The target is a bacterial BrnT family toxin.

Target sequence: MEFEWDEHHEPKNREKHQVSCEEAESVFGFGLFLGPVPCGVEERFSVMGVTKTERTLFVVYTLRQGKIRVISARDASKKERKAYEEKIKKASNL

Starting nanobody, numbered sequentially along the chain: QVQLVEYGGGSVQAGGYLRLSCVASGSDFSLHVMGWYRQAPGKERELVASINILRETRYADSVKGRFTISRDNAKNTVYLQMNSLKPEDTAVYYCAARSIFDGGEAYWGQGTQVTVSS

Predicted starting complex, target first:
Amino acid sequence: MEFEWDEHHEPKNREKHQVSCEEAESVFGFGLFLGPVPCGVEERFSVMGVTKTERTLFVVYTLRQGKIRVISARDASKKERKAYEEKIKKASNL
Amino acid sequence: QVQLVEYGGGSVQAGGYLRLSCVASGSDFSLHVMGWYRQAPGKERELVASINILRETRYADSVKGRFTISRDNAKNTVYLQMNSLKPEDTAVYYCAARSIFDGGEAYWGQGTQVTVSS
């Protein structure tokens, strides 16, 4: 699977939220894929997951020409983290 | 939608090996988390192994070191190499897939029987 980063979103995520490309991409492994999010022009999706440094990230992405384009990546809010932790307590999910 | 078909089941003696394959049709295979589940008579279905879109793997403790999951995205296929088979591995094995775009449940194949005799 290939990722695509454009020059506007990669620096913004790194500078504003202190999230590297590698951290954001790692969430696509065993993260919790949450499905579509509201967006006007293109369909966007979200995923939450924990990095090696135990950060819980909330990542928004879209699919462009067969590649995953990350739109934003940030630390999850306290509310989002609690909801995530409740959902992942179930074992045996794919 | 995505259809999954399992191949490679059969009967073997304990200590033997089998290789299961699951061929997917439909949606883009590389964007799915793939896995194998099994269900023995009288037991609940359990996750055996999974492989995600980054090719990272997870295994049930009961199969670690004996089973290997892999994927070939060019062939839309996921594999389960089963070595050192035991009678307790006897079950129907199901292929499963879940899209990274879907917050819902996994898709399932019809299953293939694996029988390990002592």
């Amino acid at each position: 699977m290939e990722f695509e980063w454009d020059e506007h979103h990669e620096p913004k995520n790194r500078e504003k939220h202190q999230v590297s490309c590698e951290e954001a991409e790692s969430v696509f492994g065993f993260g919790l894929f949450l499905g579509p999010v509201p967006c006007g022009v293109e369909e966007r999706f979200s995923v939450m997951g924990v990095t090696k440094t135990e950060r819980t990230l909330f990542v928004v992405y879209t699919l462009r020409q067969g590649k995953i384009r990350v739109i934003s990546a940030r630390d999850a809010s306290k509310k989002e983290r609690k909801a995530y932790e409740e959902k992942i307590k179930k074992a045996s999910n794919l | 939608q995505v259809q999954l078909v399992e191949y490679g089941g059969g009967s073997v003696q304990a200590g033997g090996y089998l290789r299961l394959s699951c061929v997917a049709s439909g949606s883009d295979f590389s964007l799915h988390v793939m896995g194998w589940y099994r269900q023995a008579p009288g037991k609940e279905r359990e996750l055996v192994a999974s492989i995600n879109i980054l090719r990272e793997t997870r295994y049930a403790d009961s199969v670690k070191g004996r089973f290997t999951i892999s994927r070939d995205n060019a062939k839309n296929t996921v594999y389960l190499q089963m070595n050192s088979l035991k009678p307790e591995d006897t079950a129907v094995y199901y292929c499963a897939a879940r899209s990274i775009f879907d917050g819902g449940e996994a898709y399932w194949g019809q299953g293939t029987q694996v029988t390990v005799s002592s």

The structures and binding effects described here are computed predictions, not measurements.

## Step 1: Position 50

Q: The binder's CDR2 residue Ser50 grazes target Phe30 and Leu94. What does p.Ser50Arg do to the starting design, our first template?

A: It brings a large predicted loss, and no reliable pose emerges. A long, charged side chain probably fits poorly beside these hydrophobic residues. The template stays.

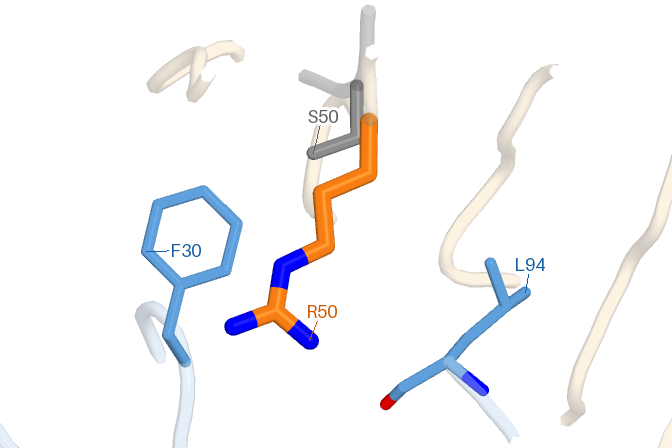
The change p.Ser50Arg is shown near Phe30 and Leu94, with the old side chain gray, the new one orange and target residues blue. These views use one predicted model apiece and draw its polar contacts as dashes; only those that persist from model to model count as bonds in the text.

## Step 2: Positions 58 and 103

Q: Binder Arg58 (CDR2) rests against target Phe30, while Gly103 (CDR3) skims target Phe33, Leu34 and Gly35. How do p.Arg58Lys and p.Gly103Asp fare together?

A: The variant is far less likely to bind, by the model, and is dropped. Its placement is uncertain. Lysine lacks arginine's flat, ring-stacking tip, and aspartate adds charge near nonpolar residues, so either could be responsible.

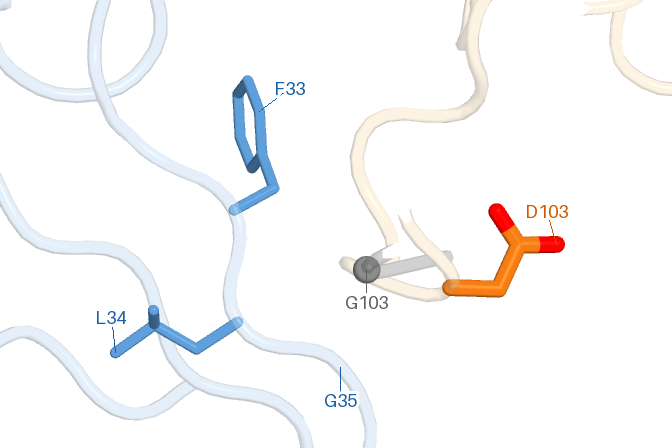
The change p.Gly103Asp is laid onto the template's pose near target Phe33, Leu34 and Gly35.

## Step 3: Position 31

Q: In CDR1, binder Leu31 lies against target Met1 and Leu63. What follows from p.Leu31Tyr?

A: This change is expected to enhance affinity, and the variant becomes the template. Tyr31 keeps both contacts and hydrogen-bonds to the backbone of target Gly66, while binder Ile53 and Leu54 now reach Met1. Tyrosine likely suits the site by combining a packing surface with a polar tip.

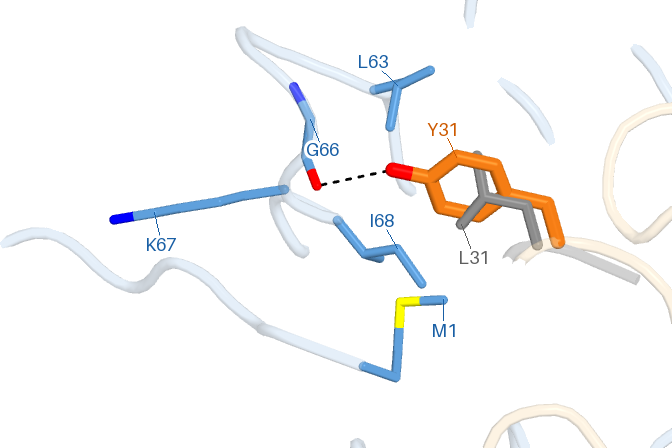
The change p.Leu31Tyr is shown with target Met1, Leu63 and Gly66.

## Step 4: Positions 52 and 106

Q: Binder Asn52 (CDR2) contacts target Gly29 and Phe30 and hydrogen-bonds to the Gly29 backbone. Ala106 (CDR3) just brushes target Leu94. What about p.Asn52Ser with p.Ala106Ile?

A: The pair gives a predicted gain and joins the template. Ser52 loses the hydrogen bond but keeps its packing, Ile106 settles against Leu94, and binder Val33 and Ser50 close on Phe30. Better nonpolar packing may outweigh the lost bond, though neither change is tested alone.

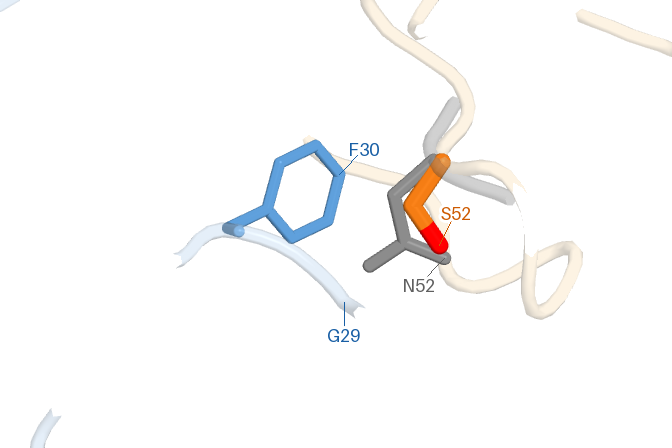
The change p.Asn52Ser is shown beside target Gly29 and Phe30.

## Step 5: Position 53

Q: Binder Ile53, in CDR2, touches target Met1 and Phe28. How does p.Ile53Pro affect the design?

A: Affinity is expected to fall sharply, and the model finds no convincing pose. Proline restricts the backbone and removes its amide hydrogen, which may distort the loop. The template is unchanged.

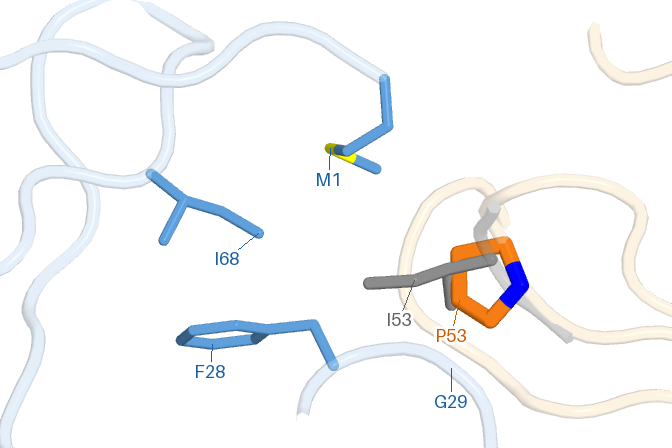
The change p.Ile53Pro is overlaid on the template's pose near target Met1 and Phe28.

## Step 6: Positions 30 and 53

Q: Binder Ser30 (CDR1) hardly meets target Met1, and Ile53 contacts Met1 and Phe28. What comes of p.Ser30Arg plus p.Ile53Leu?

A: A predicted loss leaves the template in place. Arg30 only skims Met1 and Gly66, and Leu53 keeps Met1 but loses Phe28, although binder Ala96 gains contact with target Leu94. Leucine's different branching may fit less well, but its effect cannot be separated from the arginine's.

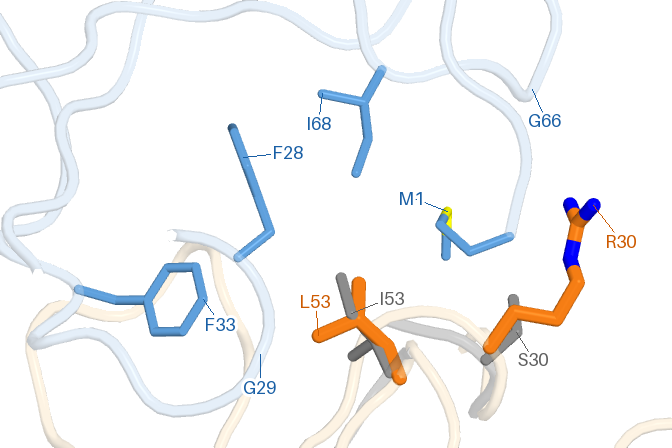
The changes p.Ile53Leu and p.Ser30Arg are shown with target Met1, Phe28 and Gly66.

## Step 7: Positions 31 and 101

Q: Binder Tyr31 contacts target Met1 and Leu63 and bonds to the Gly66 backbone. Phe101 (CDR3) sits against target Phe45, Tyr61 and Leu63. What happens with p.Tyr31Leu and p.Phe101Arg?

A: Predicted binding is about the same, so the template stays. Leu31 gives up the hydrogen bond. Arg101 loses Tyr61, keeps Phe45 and Leu63, and forms a salt bridge with target Glu43, while binder Leu47 picks up target Ser92. Since tyrosine outperformed leucine in step 3, the arginine may be offsetting its removal.

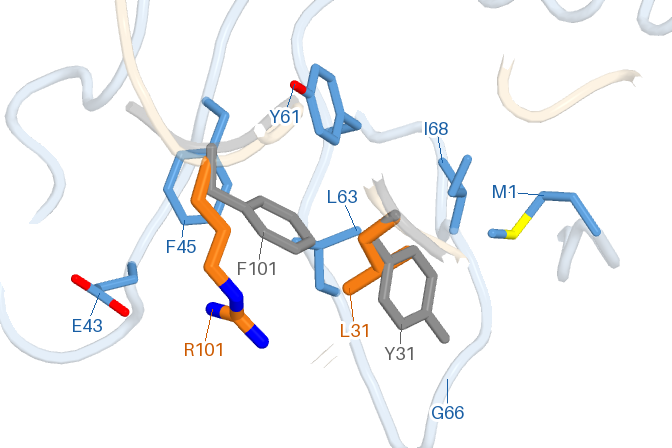
The changes p.Phe101Arg and p.Tyr31Leu are shown with target Met1, Glu43, Phe45, Leu63 and Gly66.

## Step 8: Positions 96 and 100

Q: In the binder's CDR3, Ala96 lightly touches target Leu94. Ile100 contacts target Phe33 and Ile68, with a backbone hydrogen bond to Tyr61. What do p.Ala96Met and p.Ile100Phe do?

A: They are expected to reduce affinity greatly and are discarded. The pose shifts: Met96 has no stable partner, and Phe100 meets target Phe28, Phe33 and Val47, its backbone now bonding to Phe33. New contacts form elsewhere, but binder Tyr31 loses Leu63 and its Gly66 bond. Either larger side chain might force this rearrangement.

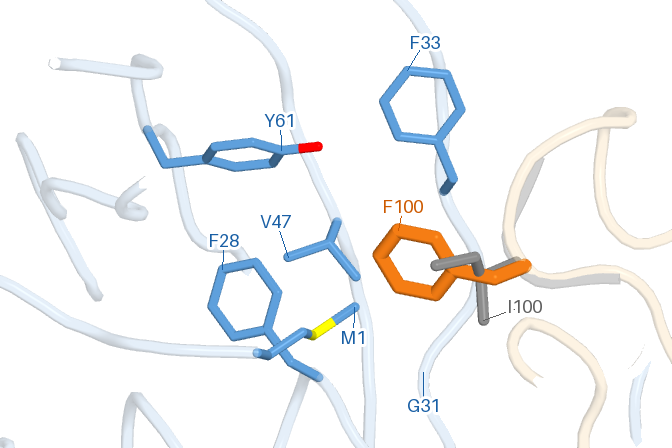
The change p.Ile100Phe is shown near target Phe28, Phe33 and Val47, with the old binder laid onto the new pose.

## Step 9: Position 102

Q: Binder Asp102, in CDR3, only grazes target Gly35. What is the effect of p.Asp102Glu?

A: The model sees essentially no difference, and Asp102 stays. Glutamate merely brushes target Phe33 and Gly35, so lengthening this peripheral acid probably matters little.

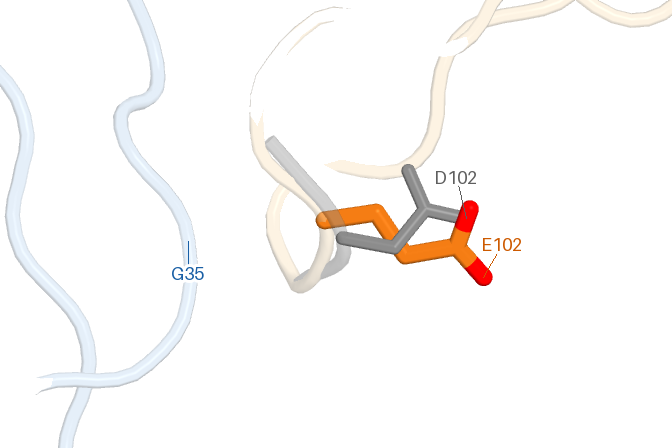
The change p.Asp102Glu is shown beside target Gly35.

## Step 10: Positions 31 and 51

Q: Binder Tyr31 engages target Met1, Leu63 and Gly66, while Ile51 (CDR2) scarcely reaches target Phe30. How do p.Tyr31Ser and p.Ile51Trp fare?

A: The predicted loss is large, and neither is kept. Ser31 only skims Met1, and Trp51 makes no lasting target contact. Backbone bonds appear elsewhere, but CDR2 loses some packing against Met1 and Phe28. Serine is probably too short to replace tyrosine, and tryptophan may also disturb the loop.

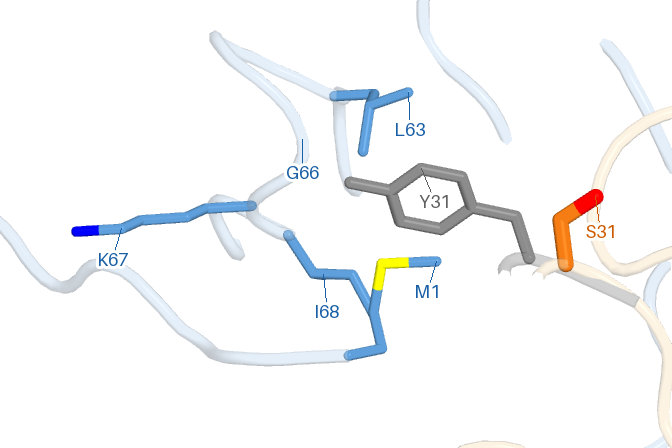
The change p.Tyr31Ser is shown with target Met1, Leu63 and Gly66.

## Step 11: Positions 52 and 103

Q: Binder Ser52 lies against target Gly29 and Phe30, and Gly103 skims target Phe33, Leu34 and Gly35. What results from p.Ser52Ala with p.Gly103Ser?

A: This variant is less likely to bind, by the model, so the template holds. Ala52 keeps both contacts and Ser103 meets Leu34, but binder Leu54 loses target Phe28 and Gly29. Removing either the hydroxyl or glycine's flexibility could alter how the loops sit.

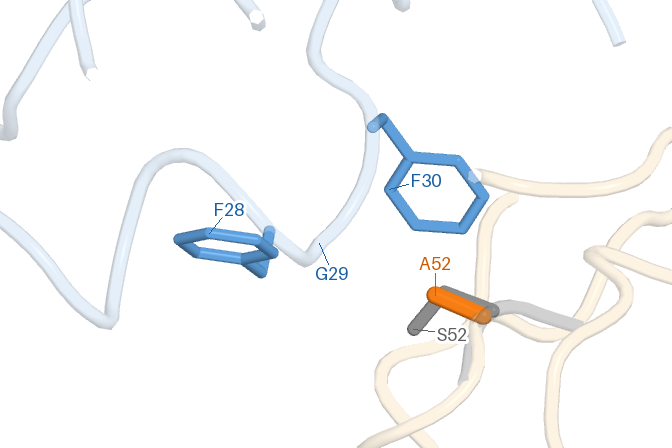
The change p.Ser52Ala is shown with target Phe28, Gly29 and Phe30.

## Step 12: Position 100

Q: Binder Ile100 touches target Phe33 and Ile68, and its backbone bonds to Tyr61. What does p.Ile100Leu do?

A: It is expected to reduce affinity and is set aside. Leu100 retains those interactions and adds packing with target Phe28 and Tyr61, while binder Ser50 loses Phe30. The contacts do not readily explain the result.

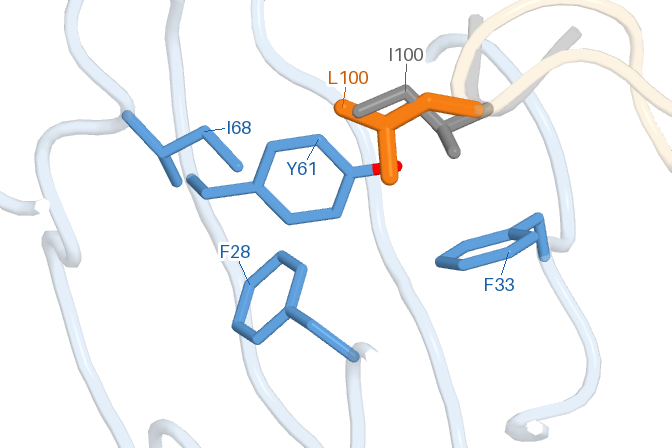
The change p.Ile100Leu is shown among target Phe28, Phe33, Tyr61 and Ile68.

## Step 13: Positions 54 and 101

Q: Binder Leu54 (CDR2) nestles against target Met1, Phe3, Phe28 and Gly29, and Phe101 against target Phe45, Tyr61 and Leu63. What about p.Leu54Glu and p.Phe101Tyr?

A: A steep predicted loss, with no dependable pose, rules the pair out. Placing a negative charge in Leu54's hydrophobic patch is a plausible cause, though the tyrosine could contribute.

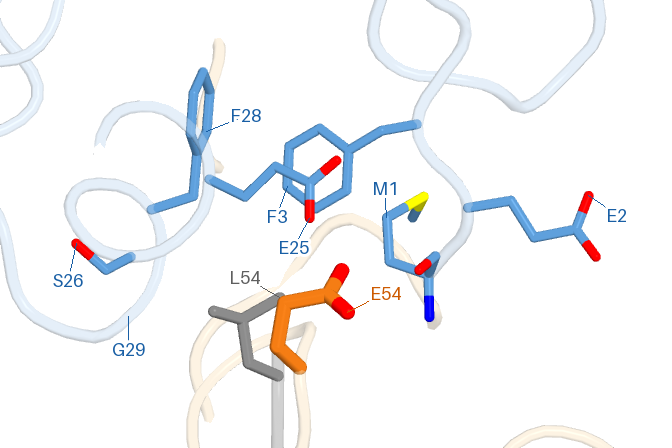
The change p.Leu54Glu is shown near target Met1, Phe3, Phe28 and Gly29.

## Step 14: Positions 58 and 99

Q: Binder Arg58 leans on target Phe30, and Ser99 (CDR3) has marginal contact with target Phe33. How do p.Arg58Met and p.Ser99Val turn out?

A: By the model, binding becomes much less likely and the pose is unresolved, so the template remains. Together with step 2, this hints that arginine suits the Phe30 ring, but both variants carry a second change.

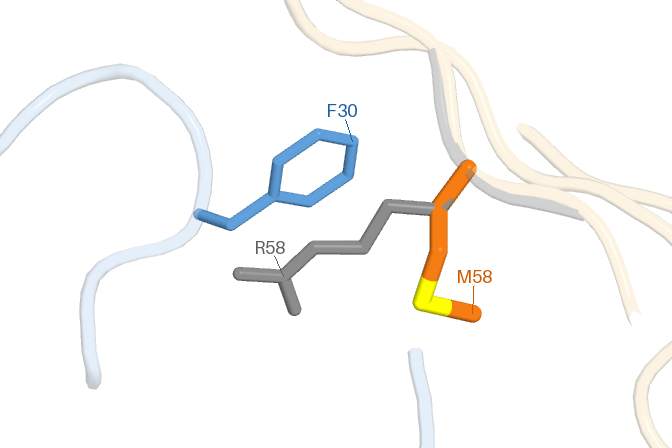
The change p.Arg58Met is overlaid on the template's pose beside target Phe30.

## Step 15: Position 100

Q: Binder Ile100 still contacts target Phe33 and Ile68 and bonds to Tyr61 through its backbone. What follows from p.Ile100Met?

A: Predicted affinity is roughly unchanged, and isoleucine stays. Met100 makes the same contacts as Leu100, while binder Phe101 loses Tyr61. Flexible methionine may adapt to the site better than leucine does.

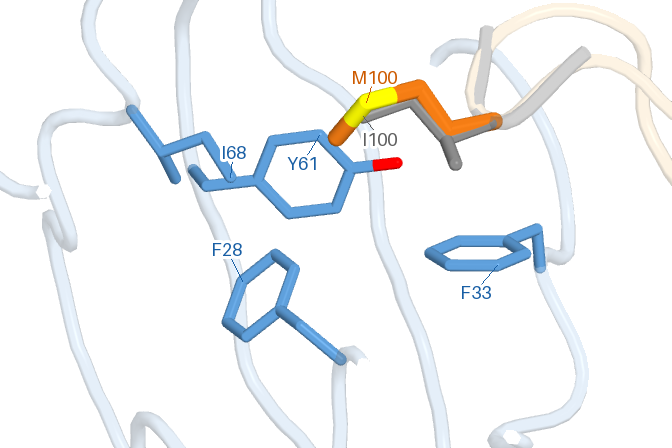
The change p.Ile100Met is shown among target Phe28, Phe33, Tyr61 and Ile68.

## Step 16: Positions 33 and 101

Q: Binder Val33 (CDR1) touches target Phe30 and Leu94, and Phe101 touches target Phe45, Tyr61 and Leu63. What do p.Val33Thr and p.Phe101Arg do together?

A: They yield a predicted gain, and both enter the template. Thr33 keeps only Leu94. Arg101 again pairs with target Glu43 while resting on Phe45 and Leu63. Binder Tyr31 adds packing on Gly66 and a bond to the Lys67 backbone, and Ile100 reaches Leu63. Arginine's nonpolar stem and charged tip seem to suit this mixed surface, consistent with step 7, although threonine may share the credit.

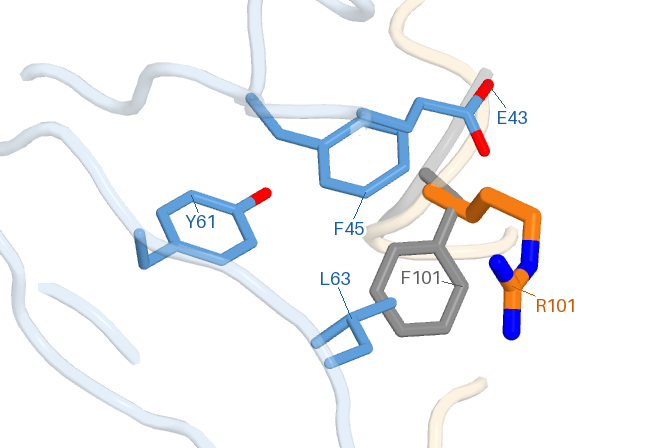
The change p.Phe101Arg is shown with target Glu43, Phe45, Tyr61 and Leu63.

## What the target wants

The best design carries p.Leu31Tyr, p.Val33Thr, p.Asn52Ser, p.Phe101Arg and p.Ala106Ile. Its interface is modelled with confidence, and it is predicted to bind far better than the start.

Final sequence: QVQLVEYGGGSVQAGGYLRLSCVASGSDFSYHTMGWYRQAPGKERELVASISILRETRYADSVKGRFTISRDNAKNTVYLQMNSLKPEDTAVYYCAARSIRDGGEIYWGQGTQVTVSS

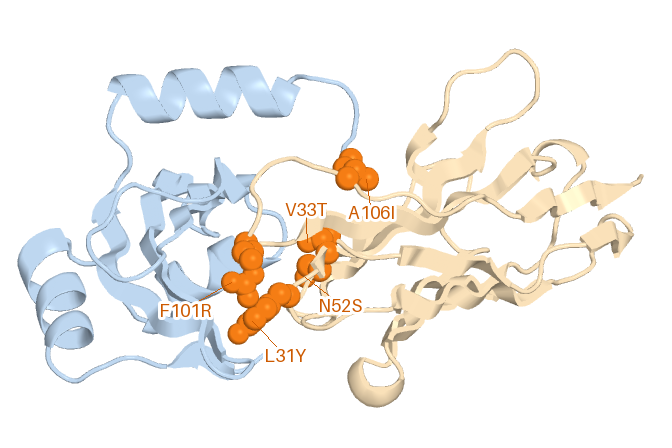
The final complex is shown with the target pale blue, the binder pale orange and side chains that differ from the start as orange spheres.

The predictions favor hydrophobic packing with well-placed polar tips. Binder Tyr31 covers target Met1 and Leu63 while bonding to the Gly66 and Lys67 backbone. Binder Ile53 and Leu54 supply nonpolar bulk at Met1, with Leu54 extending to Phe3 and Phe28. Small serines at binder positions 50 and 52 join Glu56 and Arg58 around target Phe30.

In CDR3, the model prefers isoleucine or methionine at position 100, near target Phe33 and Ile68, and appears to favor arginine at 101, facing target Glu43. The target's terminal Leu94 is held by binder Thr33, Ile106, Arg98 and framework Tyr37, the last two bonding to its backbone.

The predictions argue against arginine at binder position 50, proline at 53 and leucine at 100. Less firmly, because the changes came in pairs, they discourage serine at 31, an acid at 54, a ring at 100, and replacing Arg58 or Gly103.